Q: The target is a Halobacterial output domain-containing protein from Halobacteria, possibly one domain of it: MATKRMGTSERIVRTVATEADSDPVELPPLYDAIDPDALDALVDRMSNGTVSFAYAGYEVTVRSDESIDLDERSMDGSASEVAVSGD

The starting design is an 83-residue minibinder: SSVEIIVEKKGKNAPLKITVLAPEAGIRIDDEFDENLSVSEIEEIVRQVVKLVAPLVDGNVVVTGKYTDDDAIELIIKIEKEN

Predicted complex (target, then binder):
């Protein structure tokens, strides 16, 4: 049972499913948001930096060490974006 | 309605840097790669970046820029929708 080799793209789907408290099958296909094979290839080669993209209501940031951060957009409650009418 | 990929290497011993800022496509890339890359490896990296970005724009790739010194690279790759 040697199925431990998860690509970055597969880990993104799992991370988002966990954060959203959803079944992975209920998420939109990742390939509609970004090419998963190209993403995996790029992350595998970069020595520093990030790739960020929108997926499933999150801003997903993948780092060179393959860590994945999710930033929930202002979709709930108090929006962080404030309309200021003053000059 | 175009996306730019900026590819920069300031000399043989400098890292390759690639920057994409494509808010309409919902993607941002700010990457560095090892300074010990062959031309063939640089071409492959750029190809992968284009594969990430081009489908989001559904357009043609237009390359502008030049090889400025023996070991320096400065390219701007635009992906534009023709029709």

How does it sit?

A: All structures and binding effects here are computed, not measured. The binder's third strand pairs with the target's backbone, with Gly26, Arg28, Asp30 and Glu32 hydrogen-bonding along target Ser47 to Ala54. Alongside, Val49 and Leu52 in the binder's first helix cover a hydrophobic patch that includes target Ile34, Leu39 and Leu42.

Q: What do the binder swaps Asp31Met and Leu56Ala do to the interaction?

A: They are predicted to tighten it, and both carry forward. On the strand, Asp31 touches target Met46 and hydrogen-bonds to the Thr50 backbone. Methionine gives up that bond but reaches target Leu42, Met46 and Val51, plausibly suiting these oily neighbours better than a charge does. Helix position 56 only grazes target Ala33 either way. Neither swap can be credited alone.

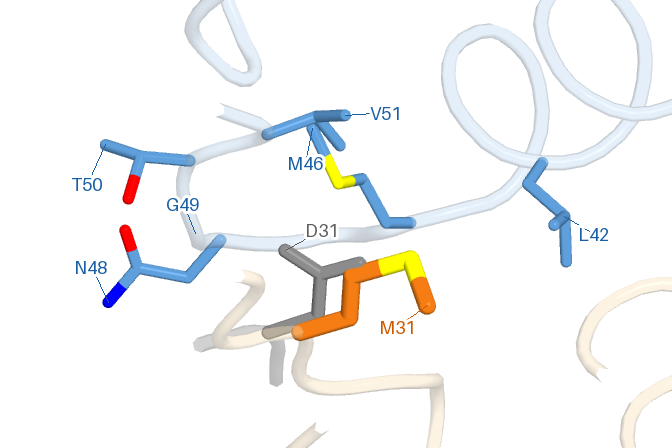
Asp31Met, with the old side chain gray, the new one orange, and target residues including Leu42, Met46 and Val51 blue. Only one of the repeated predictions is pictured each time, with dashes for its possible hydrogen bonds; the text counts only contacts that most of the models share.

Q: Does a candidate with Ala25Leu and Ile29Leu improve on the best design so far?

A: No, predicted binding is on a par, so neither is kept. Binder loop position 25 loses its faint touch on target Ala54, while either side chain at strand position 29 rests against target Val51. The binder also shifts on the target.

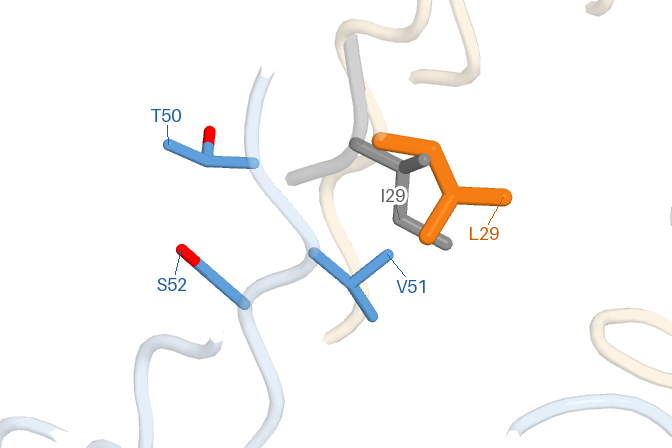
Ile29Leu beside target Thr50, Val51 and Ser52.

Q: Is the candidate with Glu32Asn and Glu41Asp stronger or weaker?

A: Neither, by prediction, and it is set aside. Binder Asn32 keeps the backbone bonds to target Ser47 and Asn48 and adds a hydrogen bond to Asn48. In the binder's helix, the shorter Asp41 preserves the salt bridge to target Arg45.

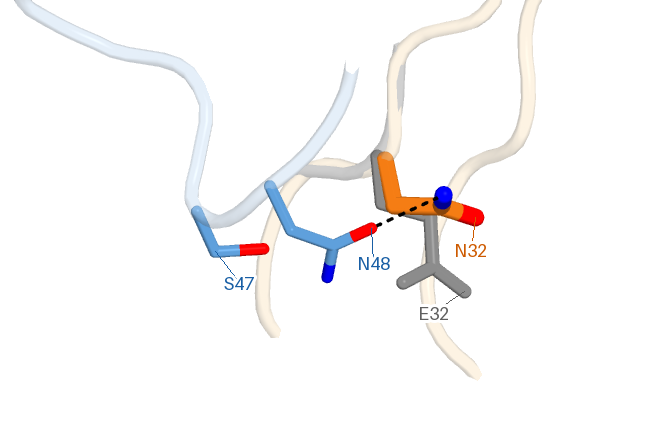
Glu32Asn beside target Ser47 and Asn48.

Q: Could Ile29Leu with Gln48Leu cost the binder some grip?

A: No, the modelled grip stays as before, and neither is adopted. Binder position 29 still meets target Val51. In the helix, Leu48 adds target Ala41 to glutamine's contacts with Ala38 and Leu42, but binder Met31 loses Leu42, possibly offsetting that gain.

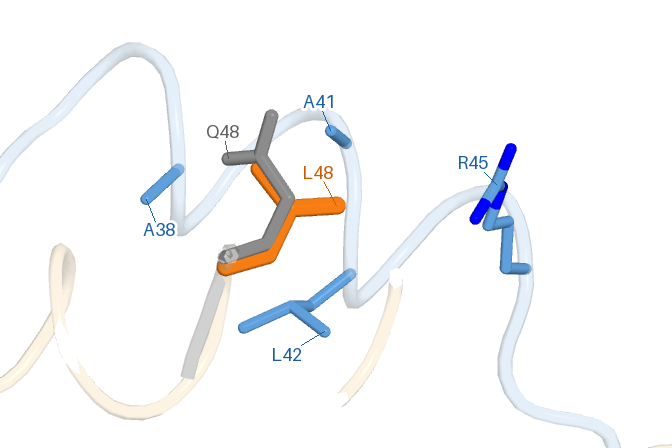
Gln48Leu with target Ala38, Ala41, Leu42 and Arg45.

Q: What do Phe33Ile and Val63Arg do to the interaction?

A: They tighten it in the predictions, and both join the best design so far. On the pairing strand, Phe33 lies against target Leu42, Arg45 and Met46, whereas the smaller isoleucine keeps only Arg45. Position 63, in the binder's fourth strand, has no lasting target contact either way. Binder Ile27 gains contact with target Ile34, but the contacts don't clearly explain the improvement or say which swap matters.

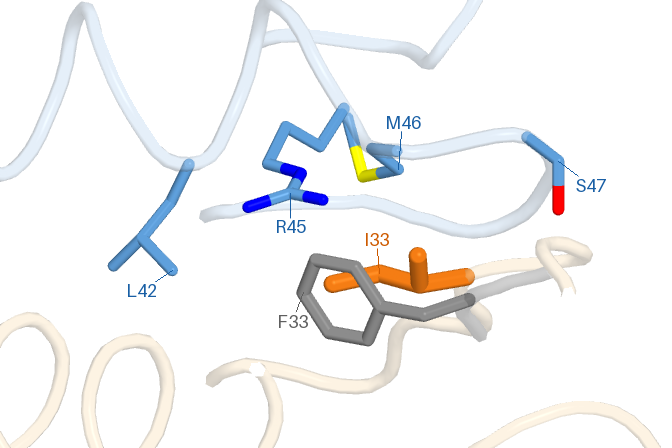
Phe33Ile with target Leu42, Arg45, Met46 and Ser47.

Q: Do Gln48Leu and Glu82Pro improve binding?

A: No, computed binding is level, so both are dropped. Binder Leu48 again adds target Ala41 without evident benefit, and loop position 82 engages the target with neither side chain.

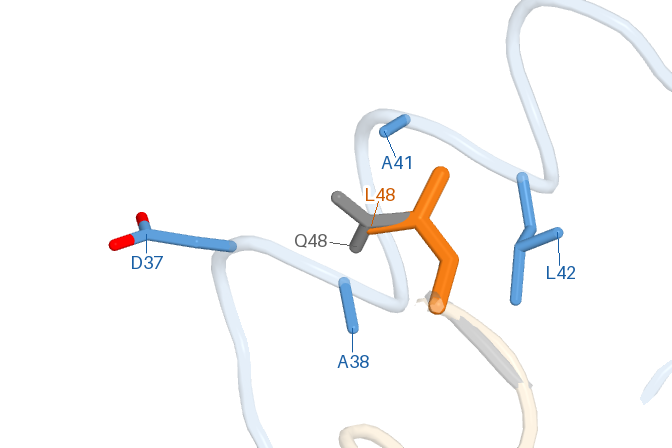
Gln48Leu with target Asp37, Ala38, Ala41 and Leu42.

Q: Is the binder stronger or weaker with Ile27His and Arg28Tyr?

A: It is predicted to be weaker, so neither strand swap stays. His27 keeps isoleucine's contact with target Ile34, adding Phe53 and a hydrogen bond to the Ala33 backbone. Binder Tyr28 retains the backbone pairing with target Ser52. Placing polar histidine among hydrophobic residues may cost more than the new contacts repay, though its effect isn't isolated.

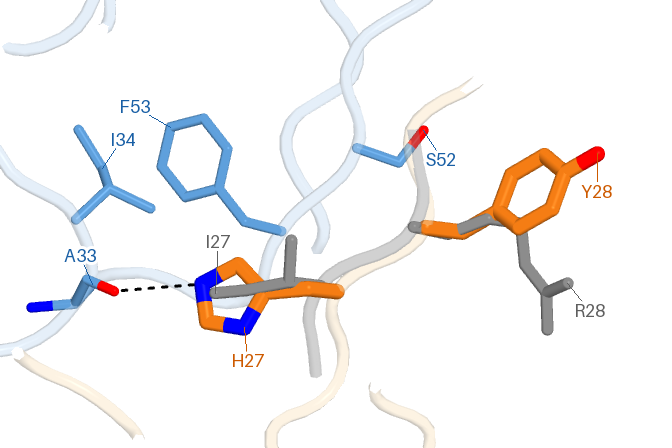
Ile27His and Arg28Tyr with target Ala33, Ile34, Ser52 and Phe53.

Q: Could Asp34Ser with Gln48Leu loosen the grip?

A: No, it is expected to hold, and the best design so far stands. In the binder's loop, Ser34 keeps the backbone bond to target Ser47 and adds another hydrogen bond to it, while Leu48 again reaches target Ala41. Hydrogen bonds compete with water, which may limit the return.

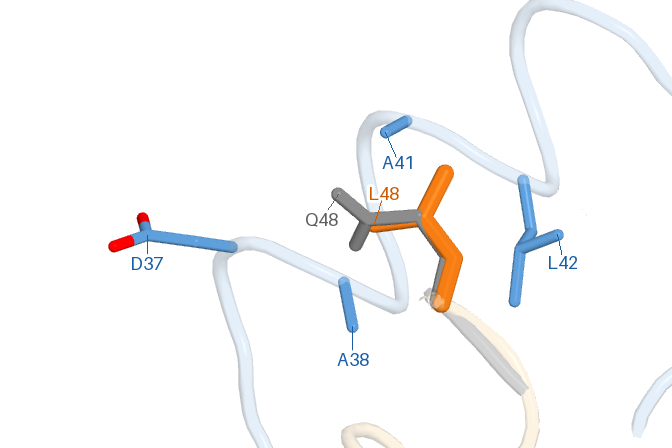
Gln48Leu near target Asp37, Ala38, Ala41 and Leu42.

Q: What do Arg28Phe and Glu41Asp do to the interaction?

A: Nothing notable is predicted, and neither carries forward. Binder position 28 bonds to target Ser52 through its backbone, which phenylalanine also supplies. Shortening binder Glu41 removes what is by now only a glancing contact with target Arg45.

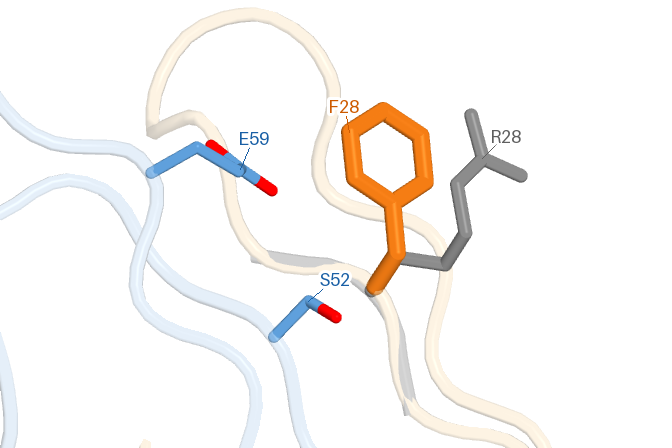
Arg28Phe with target Ser52 and Glu59.

Q: Does the candidate with Arg28Glu and Glu41Ile bind better?

A: No, its modelled binding is comparable, and it is left behind. Backbone pairing with target Ser52 survives the charge reversal at binder position 28, and Ile41 skims target Arg45 as glutamate does. Neither original charge seems essential.

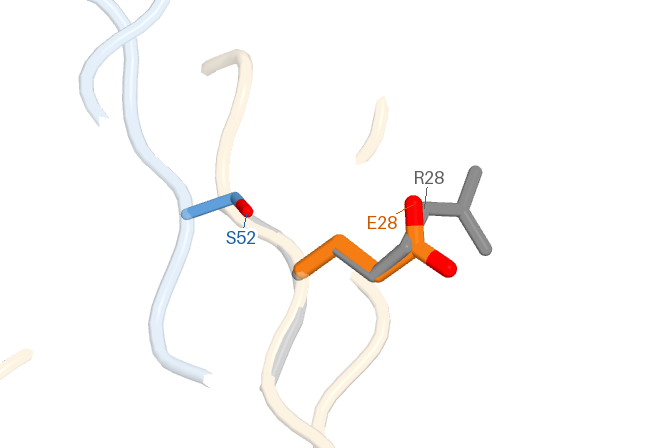
Arg28Glu beside target Ser52.

Q: Do Ile33Arg and Gln48Val make a stronger or weaker binder?

A: A weaker one, as computed, so both are discarded. Binder Arg33 trades isoleucine's packing against target Arg45 for a hydrogen bond to its backbone, and binder Glu35 loses its salt bridge to that arginine. Val48, like leucine, touches target Ala38, Ala41 and Leu42. Bringing two positive charges together is a plausible cause.

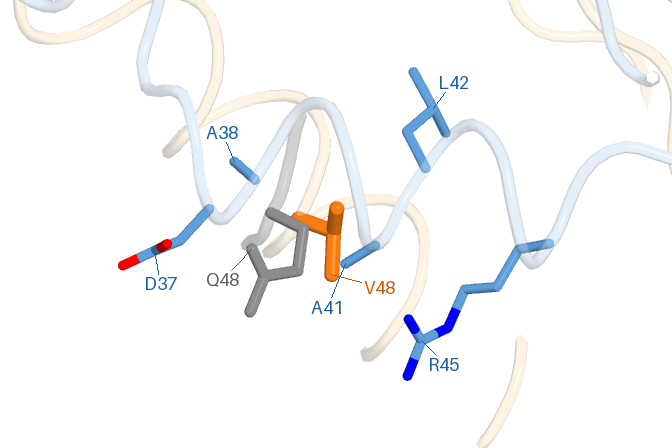
Gln48Val with target Ala38, Ala41, Leu42 and Arg45.

Q: Could Glu35Gln and Lys51Pro cost some grip?

A: Yes, the predicted grip loosens, and neither is kept. Neutral Gln35 in the binder's loop loses the salt bridge to target Arg45. Pro51 loses lysine's salt bridge to target Asp35 and its contact with Ala38. Proline may also distort the helix, since binder Pro55 leaves target Ile34 and Asp35.

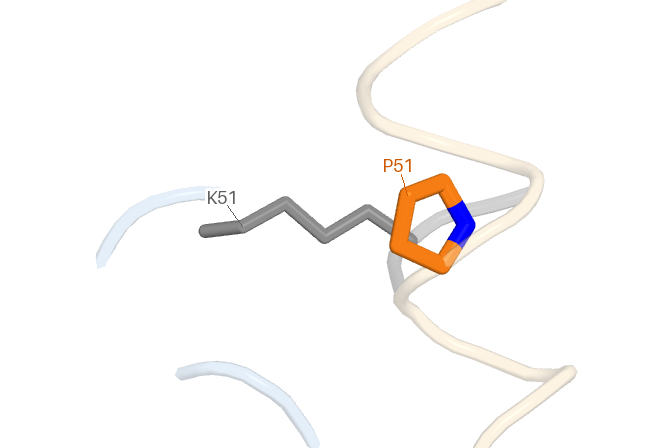
Lys51Pro, with the old binder laid onto the new pose and no target residue near enough to draw.

Q: What do Ile29Thr and Ile45Phe do to the interaction?

A: They are predicted to loosen it and are dropped. Isoleucine at strand position 29 sits against target Val51, whereas the smaller, polar threonine only brushes Thr50 and Val51. In the helix, Phe45 meets target Leu42 and Arg45 more fully than isoleucine, but binder Ile27 and Ile33 lose their contacts. Either lost strand packing or crowding by the ring could be responsible.

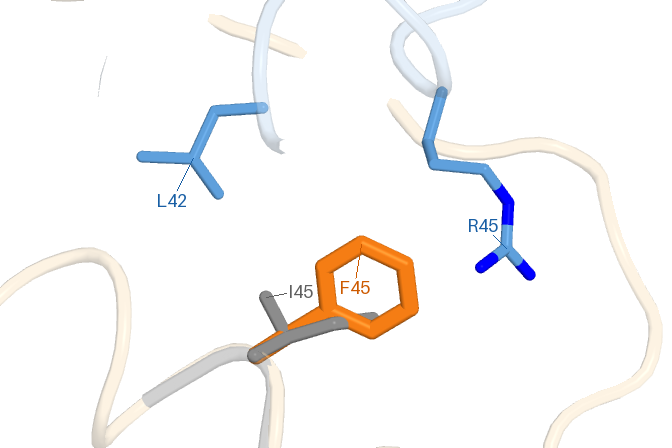
Ile45Phe with target Leu42 and Arg45.

Q: Do Val49Tyr and Lys51Arg improve binding?

A: No, predicted binding declines sharply, so neither helix swap stays. Tyr49 still touches target Leu42. Arg51 keeps the salt bridge to target Asp35 but loses lysine's close fit against Asp35 and Ala38. Binder Leu52 and Pro55 also lose contacts, suggesting that bulky tyrosine may wedge the helix away, though arginine could contribute.

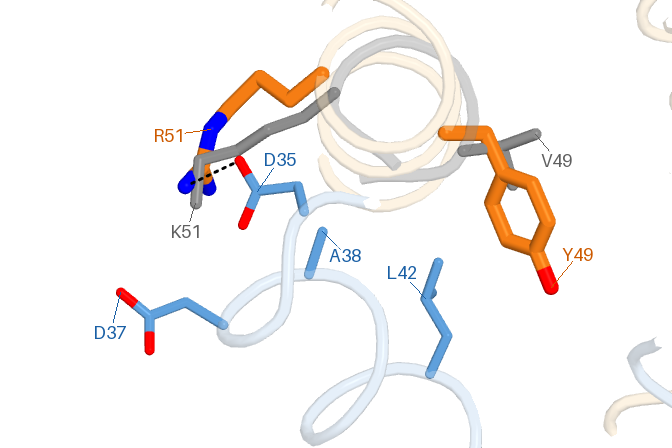
Val49Tyr and Lys51Arg with target Asp35, Asp37, Ala38 and Leu42.

Q: Is the candidate with Glu35Asp and Leu37Ile stronger or weaker?

A: It is modelled as about equal and isn't adopted. Both loop swaps conserve the chemistry facing target Arg45: binder Asp35 maintains the salt bridge, and Ile37 remains as marginal a contact as leucine.

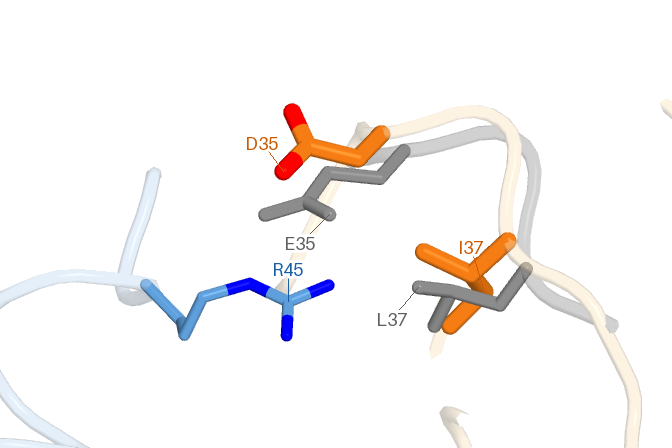
Glu35Asp and Leu37Ile beside target Arg45.

Q: Could Ile45Ser and Ala56Val weaken the grip?

A: No, the computed grip holds, and the best design so far is unchanged. Binder Ile45 only skirts target Leu42 and Arg45, so serine probably has little to lose. Farther along the helix, Val56 meets target Ala33 more closely than alanine, while binder Lys51 loses its salt bridge.

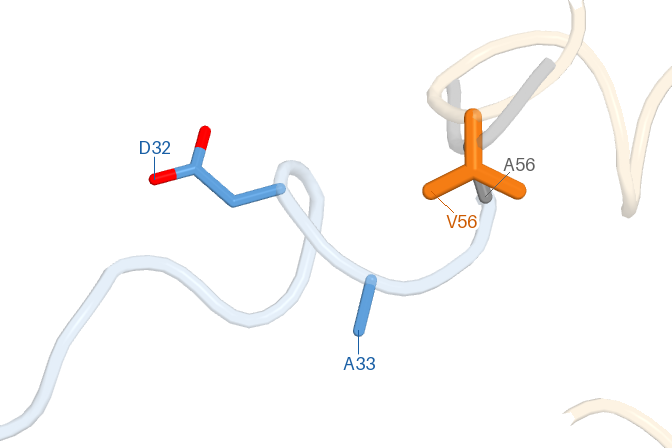
Ala56Val with target Asp32 and Ala33.

Q: What do Pro55Leu and Ala56Val do to the interaction?

A: They loosen it in the predictions, and neither is retained. Binder Pro55 nestles against target Tyr31, Ile34 and Asp35, and leucine loses Tyr31. Binder Val56 makes only faint contact, while Leu52 loses its backbone bond to target Asp35. Since valine is tolerated in the previous candidate, replacing proline is the likelier cause.

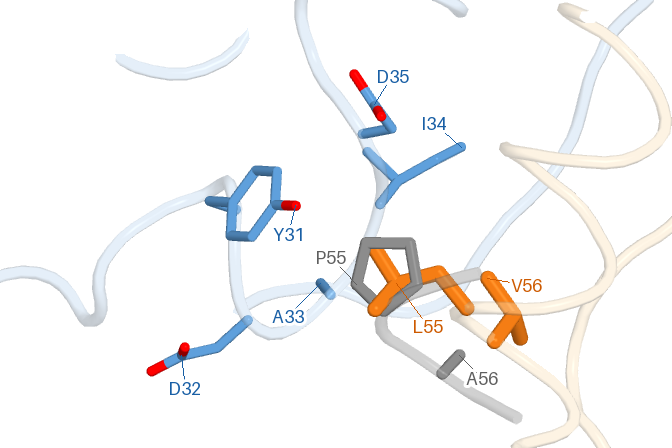
Pro55Leu and Ala56Val with target Tyr31 through Asp35.

Q: Which design is best overall?

A: The one carrying Asp31Met, Phe33Ile, Leu56Ala and Val63Arg, which has a confidently modelled interface and is predicted to bind better than the start: SSVEIIVEKKGKNAPLKITVLAPEAGIRIDMEIDENLSVSEIEEIVRQVVKLVAPAVDGNVVRTGKYTDDDAIELIIKIEKEN

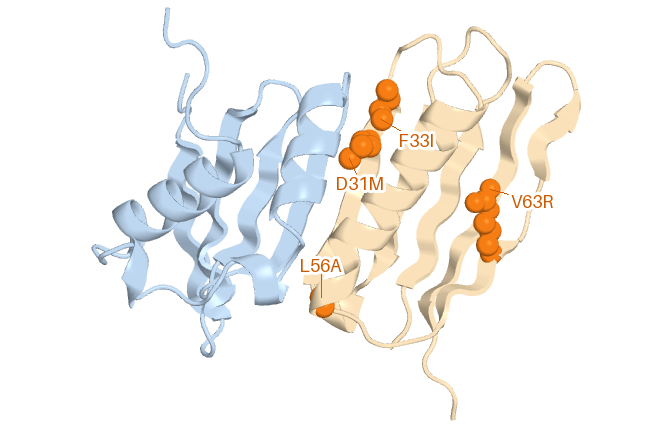
The whole final complex, with the target pale blue, the binder pale orange and side chains that differ from the start as orange spheres.

Q: What does this target want from a binder?

A: The predictions favor a strand paired with target Ser47 to Ala54 through the backbone of binder positions 26, 28, 30 and 32, with position 28 accepting quite different side chains. Between and beside these, they favor hydrophobic residues: Ile27, Ile29, Met31 and Ile33. On the binder's helix, they favor compact Val49 against target Leu42, Leu52 across the hydrophobic patch, and Pro55 by target Tyr31 and Ile34. Complementary charges complete the site, with an acid at binder position 35 facing target Arg45 and binder Lys51 facing target Asp35.

Because the swaps come in pairs, individual blame is inferred. Still, the predictions lean against polar or charged residues at binder positions 27, 29 and 33, large rings at 45 and especially 49, proline at 51, and leucine in place of Pro55.